Designing a nanobody against the B5 domain of phenylalanine-tRNA ligase

The surface this nanobody comes to cover is made of helices and neighbouring loops, with a mix of charged and nonpolar side chains. It belongs to the B5 domain of the phenylalanine-tRNA ligase beta subunit from Thermosynechococcus vestitus. Every structure and binding outcome here is computed rather than measured.

Target sequence: PLERTLTLRLEQVHRLLGAVVSEAEDSDEPAYLDPETVEELLSRLGFHLSRQETLEDELVVWSVTVPPYRFRDIEREVDLIEEIARLYGYDRFEE

Starting nanobody: DVQLQASGGGSVQAGGSLRLSCVASQNVDSFMIVGWYRQVPGSQRERVALIIKDFIDYAGSVEGRFTISRDNAKNSIYLQMNNLKPEDSAVYYCRALLGQYYWGQGTQVTVSS

Here is the predicted structure of the unmutated complex.
């Protein structure tokens, strides 16, 4: 029985998926997925996320435990990021 | 309902090249998440290339040899395969997230030594 744990970095989520679409027309500031949203989305899919302690408060990194029934399709950080985009809604990110 | 049609497969000698195409049956706004997969009979389907927005990822076994691309205006996704090896022989499938995931029907690639 193998256990699979992956590292997920919020910075990589932001880099790959970019800013989210805002309904506020007067905002010039990009908005990004917050860590609580990432946690909620992935926990709904059966992943367990633990925040790693970091030296900088703005750095959010998780240890993500992959449930065994997802071993064949969740192998790397990018697979988790794809799941975040899928569940959140790909059309909710700026192009 | 959207259908993806994959084509461009065939037989080629090792070292050769092929270009796969995958065309959506309806106009799409954007191919934000798309990929190419391959499967040898009796094995699980393997992802070989992925685009998420502007990020591109490749399986280690094909990196440097395969290039995924898309052309939203033509409703198309492509896989350029260079320096093909016999172990690349498989049925290749495209996949796109267009509200939900859709799969192409596959196109056979056979690389002889």
């Amino acid at each position: 029985p193998l256990e699979r744990t992956l590292t997920l970095r919020l910075e990589q989520v932001h880099r790959l998926l970019g800013a989210v679409v805002s309904e506020a027309e007067d905002s010039d500031e990009p908005a990004y997925l917050d860590p609580e949203t990432v946690e909620e989305l992935l926990s709904r899919l059966g992943f367990h996320l633990s925040r790693q302690e970091t030296l900088e408060d703005e750095l959010v990194v998780w240890s993500v435990t992959v449930p065994p029934y997802r071993f064949r399709d969740i192998e790397r950080e990018v697979d988790l990021i794809e799941e975040i985009a899928r569940l959140y809604g790909y059309d909710r990110f700026e192009e | 309902d959207v259908q993806l049609q994959a084509s461009g497969g065939g037989s080629v000698q090792a070292g050769g090249s092929l270009r796969l195409s995958c065309v959506a049956s309806q106009n799409v706004d954007s191919f934000m998440i798309v990929g190419w997969y391959r499967q040898v009979p009796g094995s699980q389907r393997e992802r070989v290339a992925l685009i998420i927005k502007d990020f591109i990822d490749y399986a280690g076994s094909v990196e440097g040899r395969f290039t995924i691309s898309r052309d939203n205006a033509k409703n198309s996704i492509y896989l350029q395969m260079n320096n093909l090896k016999p172990e690349d022989s498989a049925v290749y499938y495209c996949r796109a997230l267009l509200g939900q995931y859709y799969w192409g029907q596959g196109t056979q690639v056979t690389v002889s030594s």

Residues are numbered sequentially along each chain, not by an antibody scheme, and CDR1, CDR2 and CDR3 are the nanobody's variable loops. Each mutant is made from the best design so far and compared with it. The starting design cannot be placed reliably on the target, so its contacts are unknown.

1. Does R95N, which removes a positive charge from the binder's CDR3, compromise predicted binding relative to the starting design? Yes, it does. The mutant has no dependable placement either, so contacts cannot explain the loss. The arginine stays.

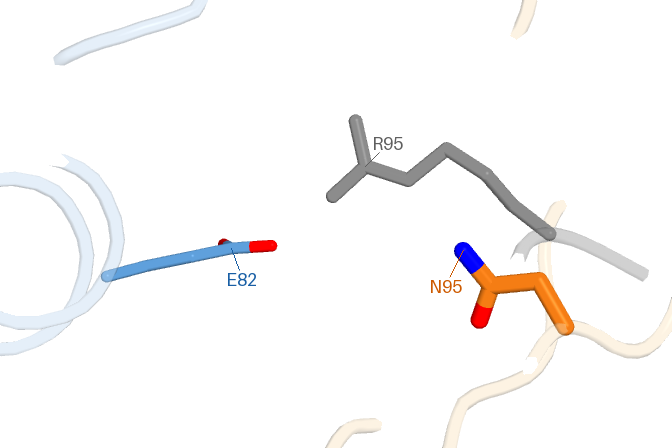
R95N with target E82, showing the old side chain in gray, the new one in orange and the target in blue. In every panel, a dashed line is a polar contact in that particular model; a bond that most other predictions lack is treated as absent in the text.

2. Should F55M, which trades an aromatic ring in CDR2 for a flexible side chain, be avoided? Yes, predicted binding drops. Neither residue can be assigned a partner on the target, and the phenylalanine is kept.

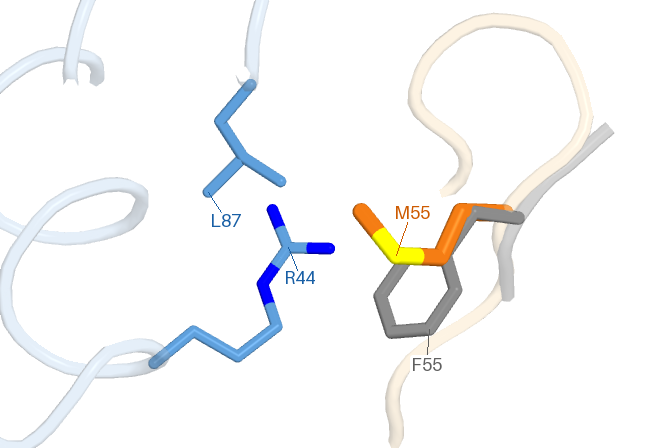
F55M with target R44 and L87, the old binder laid onto the new pose.

3. How would D57Y, which replaces a small CDR2 acid with a large aromatic, change the binder's engagement with the target? It weakens the modelled engagement. The binder's position is uncertain before and after, and the edit is dropped.

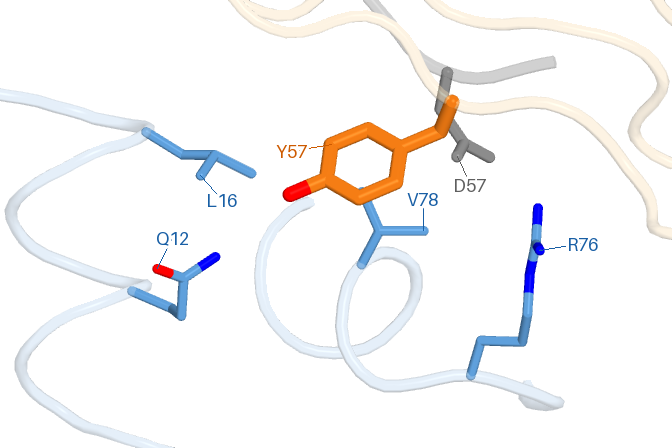
D57Y with target Q12, L16, R76 and V78.

4. Can I order L97Q, which makes a nonpolar CDR3 position polar, without worrying about losing binding? No, binding is expected to drop. There is no trustworthy arrangement of the two proteins to show why, and the leucine stays.

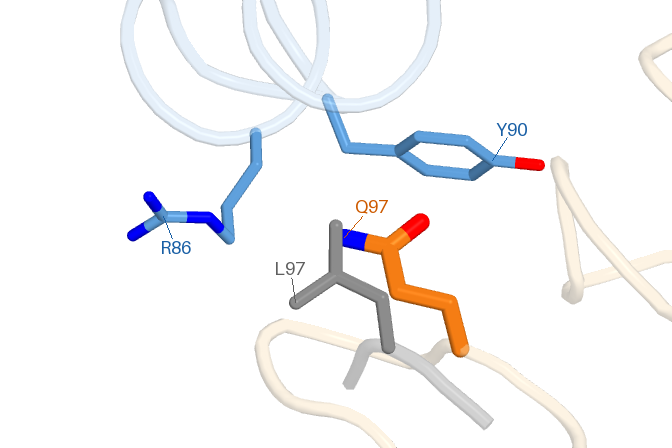
L97Q with target R86 and Y90.

5. True or false: L98Y, which puts an aromatic ring in place of a CDR3 leucine, gives looser predicted binding than the best design so far. True, it is predicted to bind less tightly. With neither design settling on the target, the cause is unclear, and the mutant is set aside.

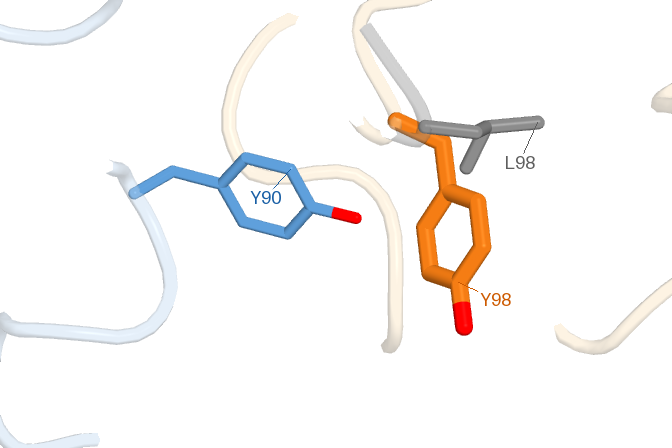
L98Y with target Y90.

6. What happens to affinity when I33H/F55M/L98W changes one nonpolar residue in each CDR? Predicted affinity falls. The contacts remain unknown, and the loss cannot be pinned on any one edit, although F55M is also unfavorable alone. The starting design remains the best design so far.

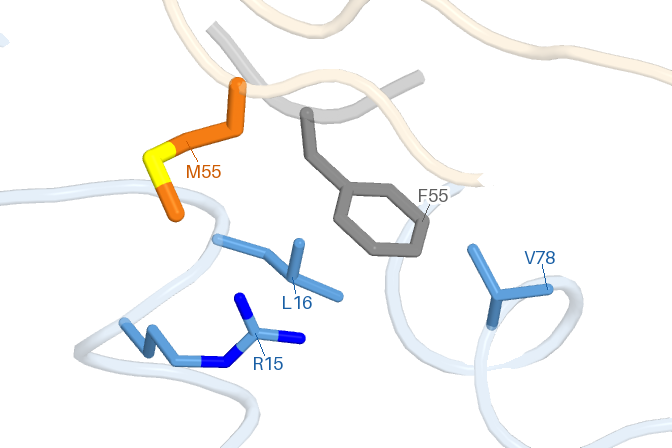
The F55M edit with target R15, L16 and V78.

7. Does L50R, which replaces a CDR2 leucine with a long, positive side chain, compromise binding? No, it is a large predicted improvement, and the binder now takes a well-defined position. Its R50 forms salt bridges with target D79 and E82 and rests against target V78. Pairing with these acids probably anchors the binder, outweighing repulsion from nearby target R76. The edit is carried forward.

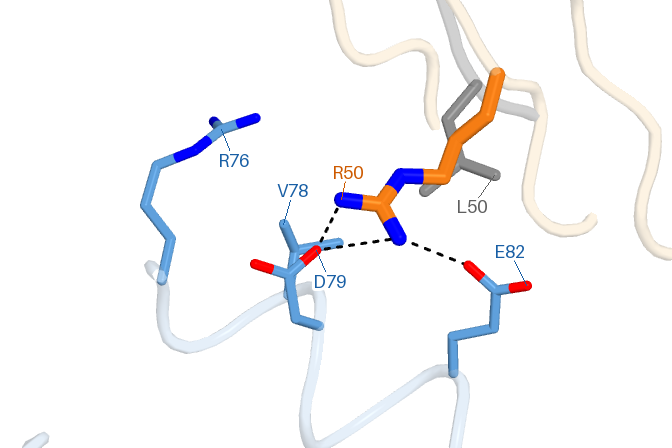
L50R with target R76, V78, D79 and E82.

8. Binder F31, in CDR1, has no consistent contact with the target. Should F31K be avoided? No, it boosts predicted binding and is kept. The lysine lies against target Y90 and E95 and hydrogen-bonds to the backbone of target D91. Its reach and polar tip seem to suit this patch, enough to offset lost packing between binder M32 and target Y90, and between binder I52 and target E82.

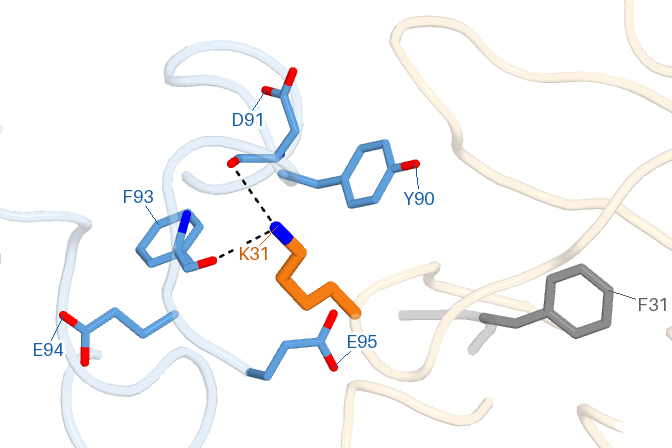
F31K with target Y90, D91, F93, E94 and E95, the old binder laid onto the new pose.

9. Binder Y101, in CDR3, hydrogen-bonds to target E82 and leans on target R86. How would Y101F change engagement with the target? It greatly weakens the modelled engagement. The ring still meets R86, but without the hydroxyl the bond to E82 is gone. Because only that group is removed, the hydrogen bond is very likely what matters. The tyrosine stays.

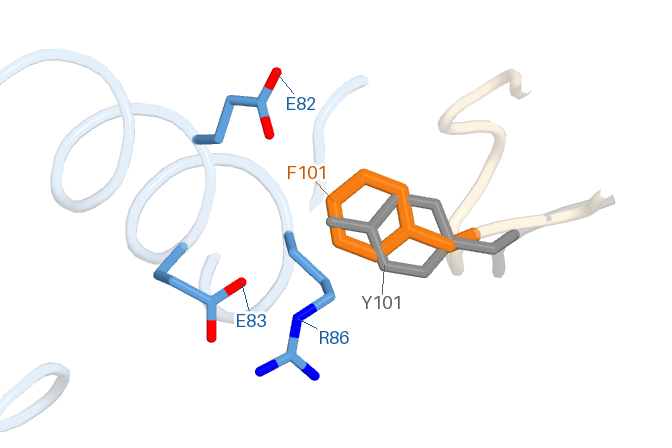
Y101F with target E82, E83 and R86.

10. Binder K31 contacts target Y90, D91 and E95, while binder R50 pairs with target D79 and E82. Binder K53, in CDR2, touches target L17 and hydrogen-bonds to the backbones of target L17 and E94. Can I order K31F/R50L/K53G without worrying about losing binding? No, predicted binding drops sharply, and the binder loses its defined position. Undoing two helpful edits may be explanation enough, so the separate cost of K53G is unknown. None of the three is kept.

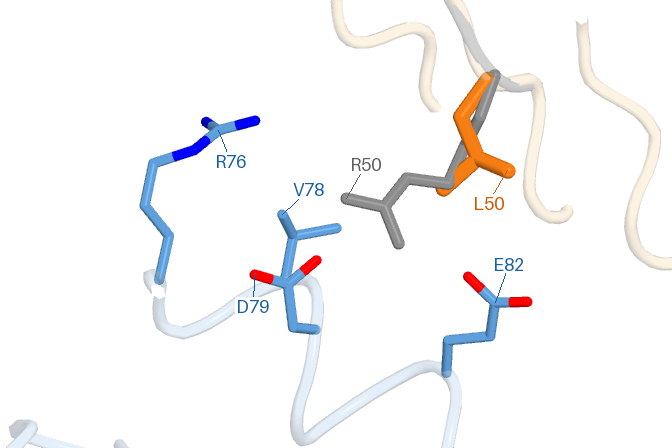
The R50L edit with target R76, V78, D79 and E82, the mutant laid onto the earlier design's pose.

11. Binder L97, in CDR3, sits against target R86. True or false: the L97R mutant binds less tightly than the best design so far. True, it is predicted to bind far less tightly and can no longer be placed with confidence. A positive charge beside target R86 may be repelled, and the leucine's nonpolar packing is probably lost as well. The edit is rejected.

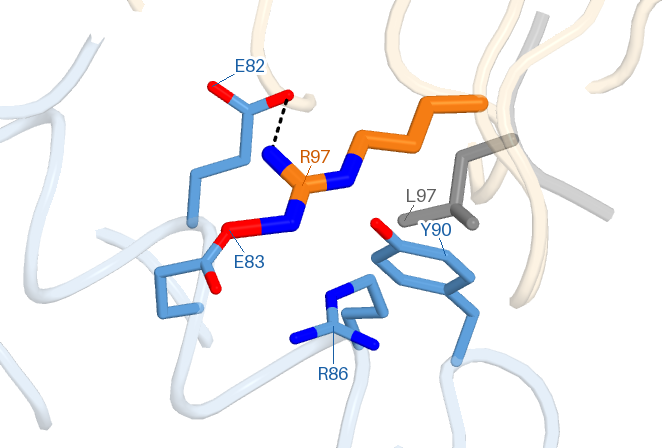
L97R with target E82, E83, R86 and Y90.

12. What happens to affinity when L97S puts a small polar residue in place of the same leucine beside target R86? Predicted affinity falls steeply, again with no reliable placement. Serine is uncharged, so repulsion cannot be the whole story at this position. Glutamine, arginine and serine all lose to leucine, which suggests a need for nonpolar bulk. The leucine is retained.

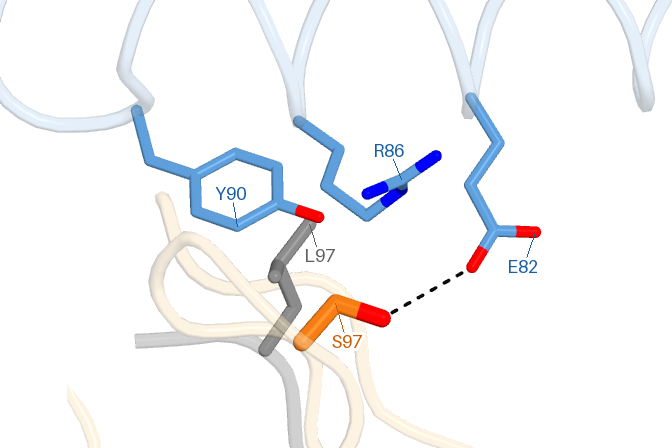
L97S with target E82, R86 and Y90.

13. Binder D57, in CDR2, forms a salt bridge with target R76. Does D57F compromise predicted binding? Yes, it does, and the edit is dropped. The phenylalanine settles against target L16 and V78, while binder R50 and F55 lose their packing with V78. Binder F55 now touches target R15, and framework R47 of the binder leaves target R76 to contact target D73 and bond to its backbone. These gains apparently do not repay the lost salt bridge and packing.

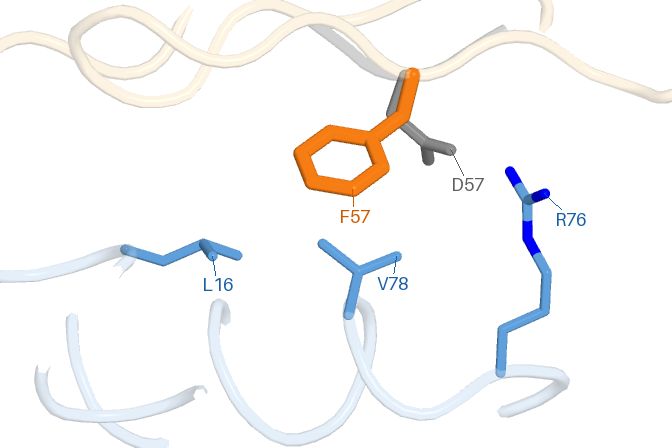
D57F with target L16, R76 and V78.

14. Binder I52, in CDR2, only grazes target L16, L17 and V78. Should I52Y be avoided? Yes, predicted binding drops a great deal, and no dependable arrangement remains. Light contact need not mean spare room: tyrosine may be too bulky here, though there are no new contacts to confirm this. The isoleucine stays.

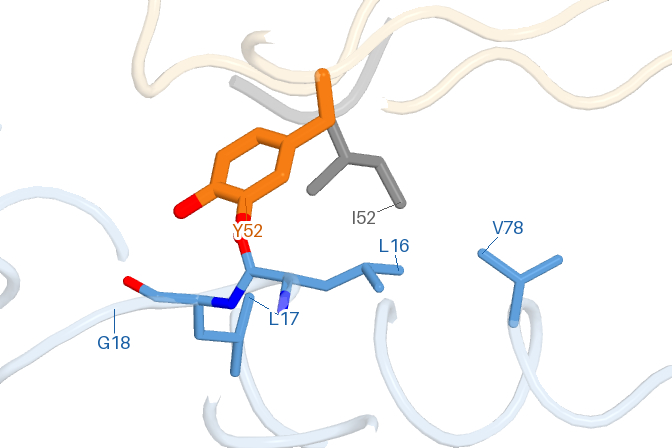
I52Y with target L16, L17, G18 and V78.

15. In the binder's CDR2, F55 lies against target L16 and V78, and I56 has no regular partner. In its CDR3, G99 just brushes target Y90. How would F55Y/I56K/G99R change engagement? It strengthens the modelled engagement, and all three edits go forward. Binder Y55 keeps the same packing, K56 still has no lasting contact, and R99 gains a salt bridge with target D91. That bridge is a plausible contributor, but no mutant separates the three edits.

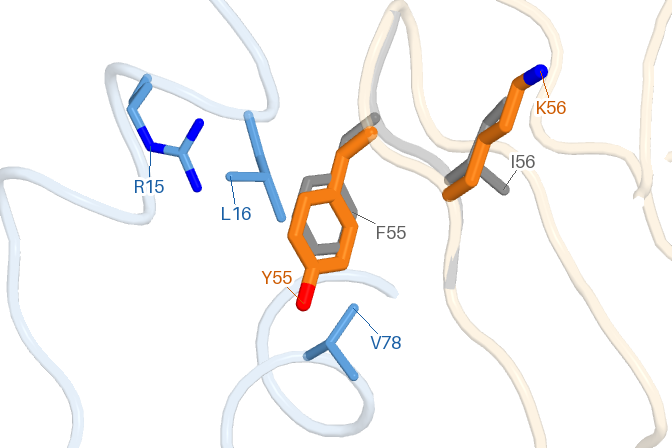
The F55Y and I56K edits with target R15, L16 and V78.

16. Binder L98, in CDR3, rests on target Y90. Can I order L98Y on this background without worrying about losing binding? Yes, binding is predicted to improve, and the edit is kept. The new ring also lies against Y90. In the binder's CDR1, D29 now touches and hydrogen-bonds to that target residue, and K31 bonds to its backbone. The same edit is unfavorable in mutant 5, so its benefit seems to depend on the intervening edits, perhaps because they hold the loops around target Y90.

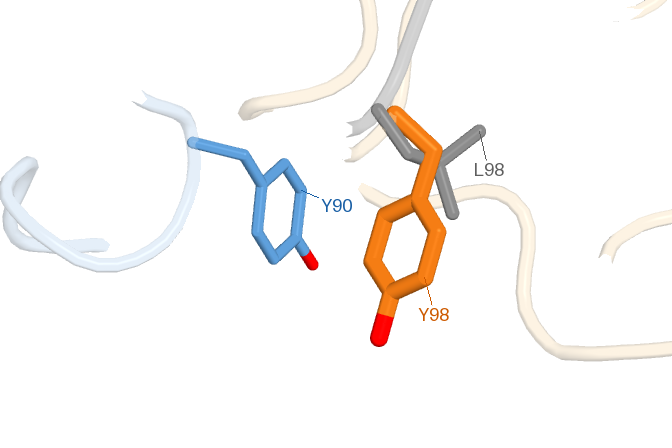
L98Y with target Y90.

17. Binder D57 still pairs with target R76. True or false: the D57L mutant binds less tightly than the best design so far. True, predicted binding is far weaker, and the binder's position becomes uncertain. Leucine is roughly aspartate's shape but cannot form a salt bridge. Since tyrosine and phenylalanine also do worse here, the negative charge is probably what counts, and the aspartate stays.

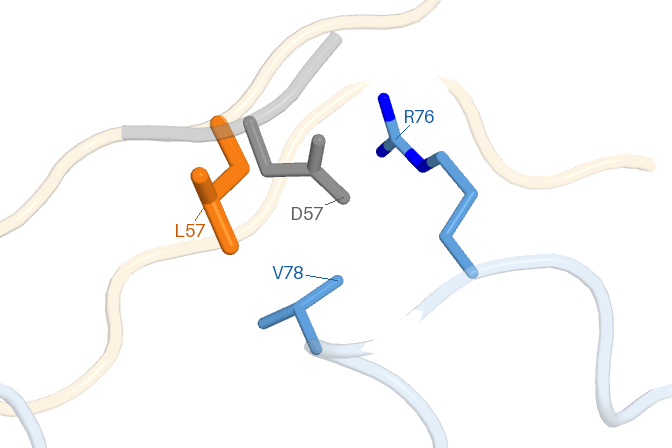
D57L with target R76 and V78.

The best design overall is mutant 16, which carries F31K/L50R/F55Y/I56K/L98Y/G99R. It is predicted to bind far better than the starting design, with a confidently modelled interface.

Final sequence: DVQLQASGGGSVQAGGSLRLSCVASQNVDSKMIVGWYRQVPGSQRERVARIIKDYKDYAGSVEGRFTISRDNAKNSIYLQMNNLKPEDSAVYYCRALYRQYYWGQGTQVTVSS

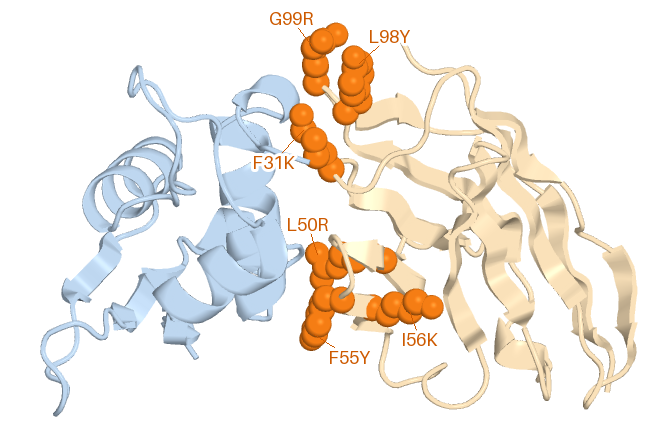
The final complex, with the target in pale blue, the binder in pale orange and side chains that differ from the start as orange spheres.

The predictions favor, above all, a binder that satisfies the target's acidic D79 and E82. Arginine at binder position 50 reaches both, and tyrosine at 101 gives E82 a hydrogen bond that phenylalanine cannot. In the final model, binder R95 and R47 add salt bridges to target E82 and D79, respectively. Charge is best matched locally, because the neighbouring target R76 favors an acid at binder position 57.

Nonpolar contacts flank these charges. Binder I52 and an aromatic ring at 55 cover the patch formed by target L16 and V78, while leucine at 97 lies against target R86. Around target Y90, the predictions favor lysine at binder position 31 and, with the rest of the interface in place, tyrosine at 98. Arginine at binder position 99 pairs with target D91, though its individual worth is untested.

The predictions argue against polar or charged replacements at binder position 97, a bulky ring at 52, loss of the hydroxyl at 101, and giving up the charge at 57 or 95. They also favor retesting an edit once the binder has a defined position, since the same side chain can hurt in one background and help in another.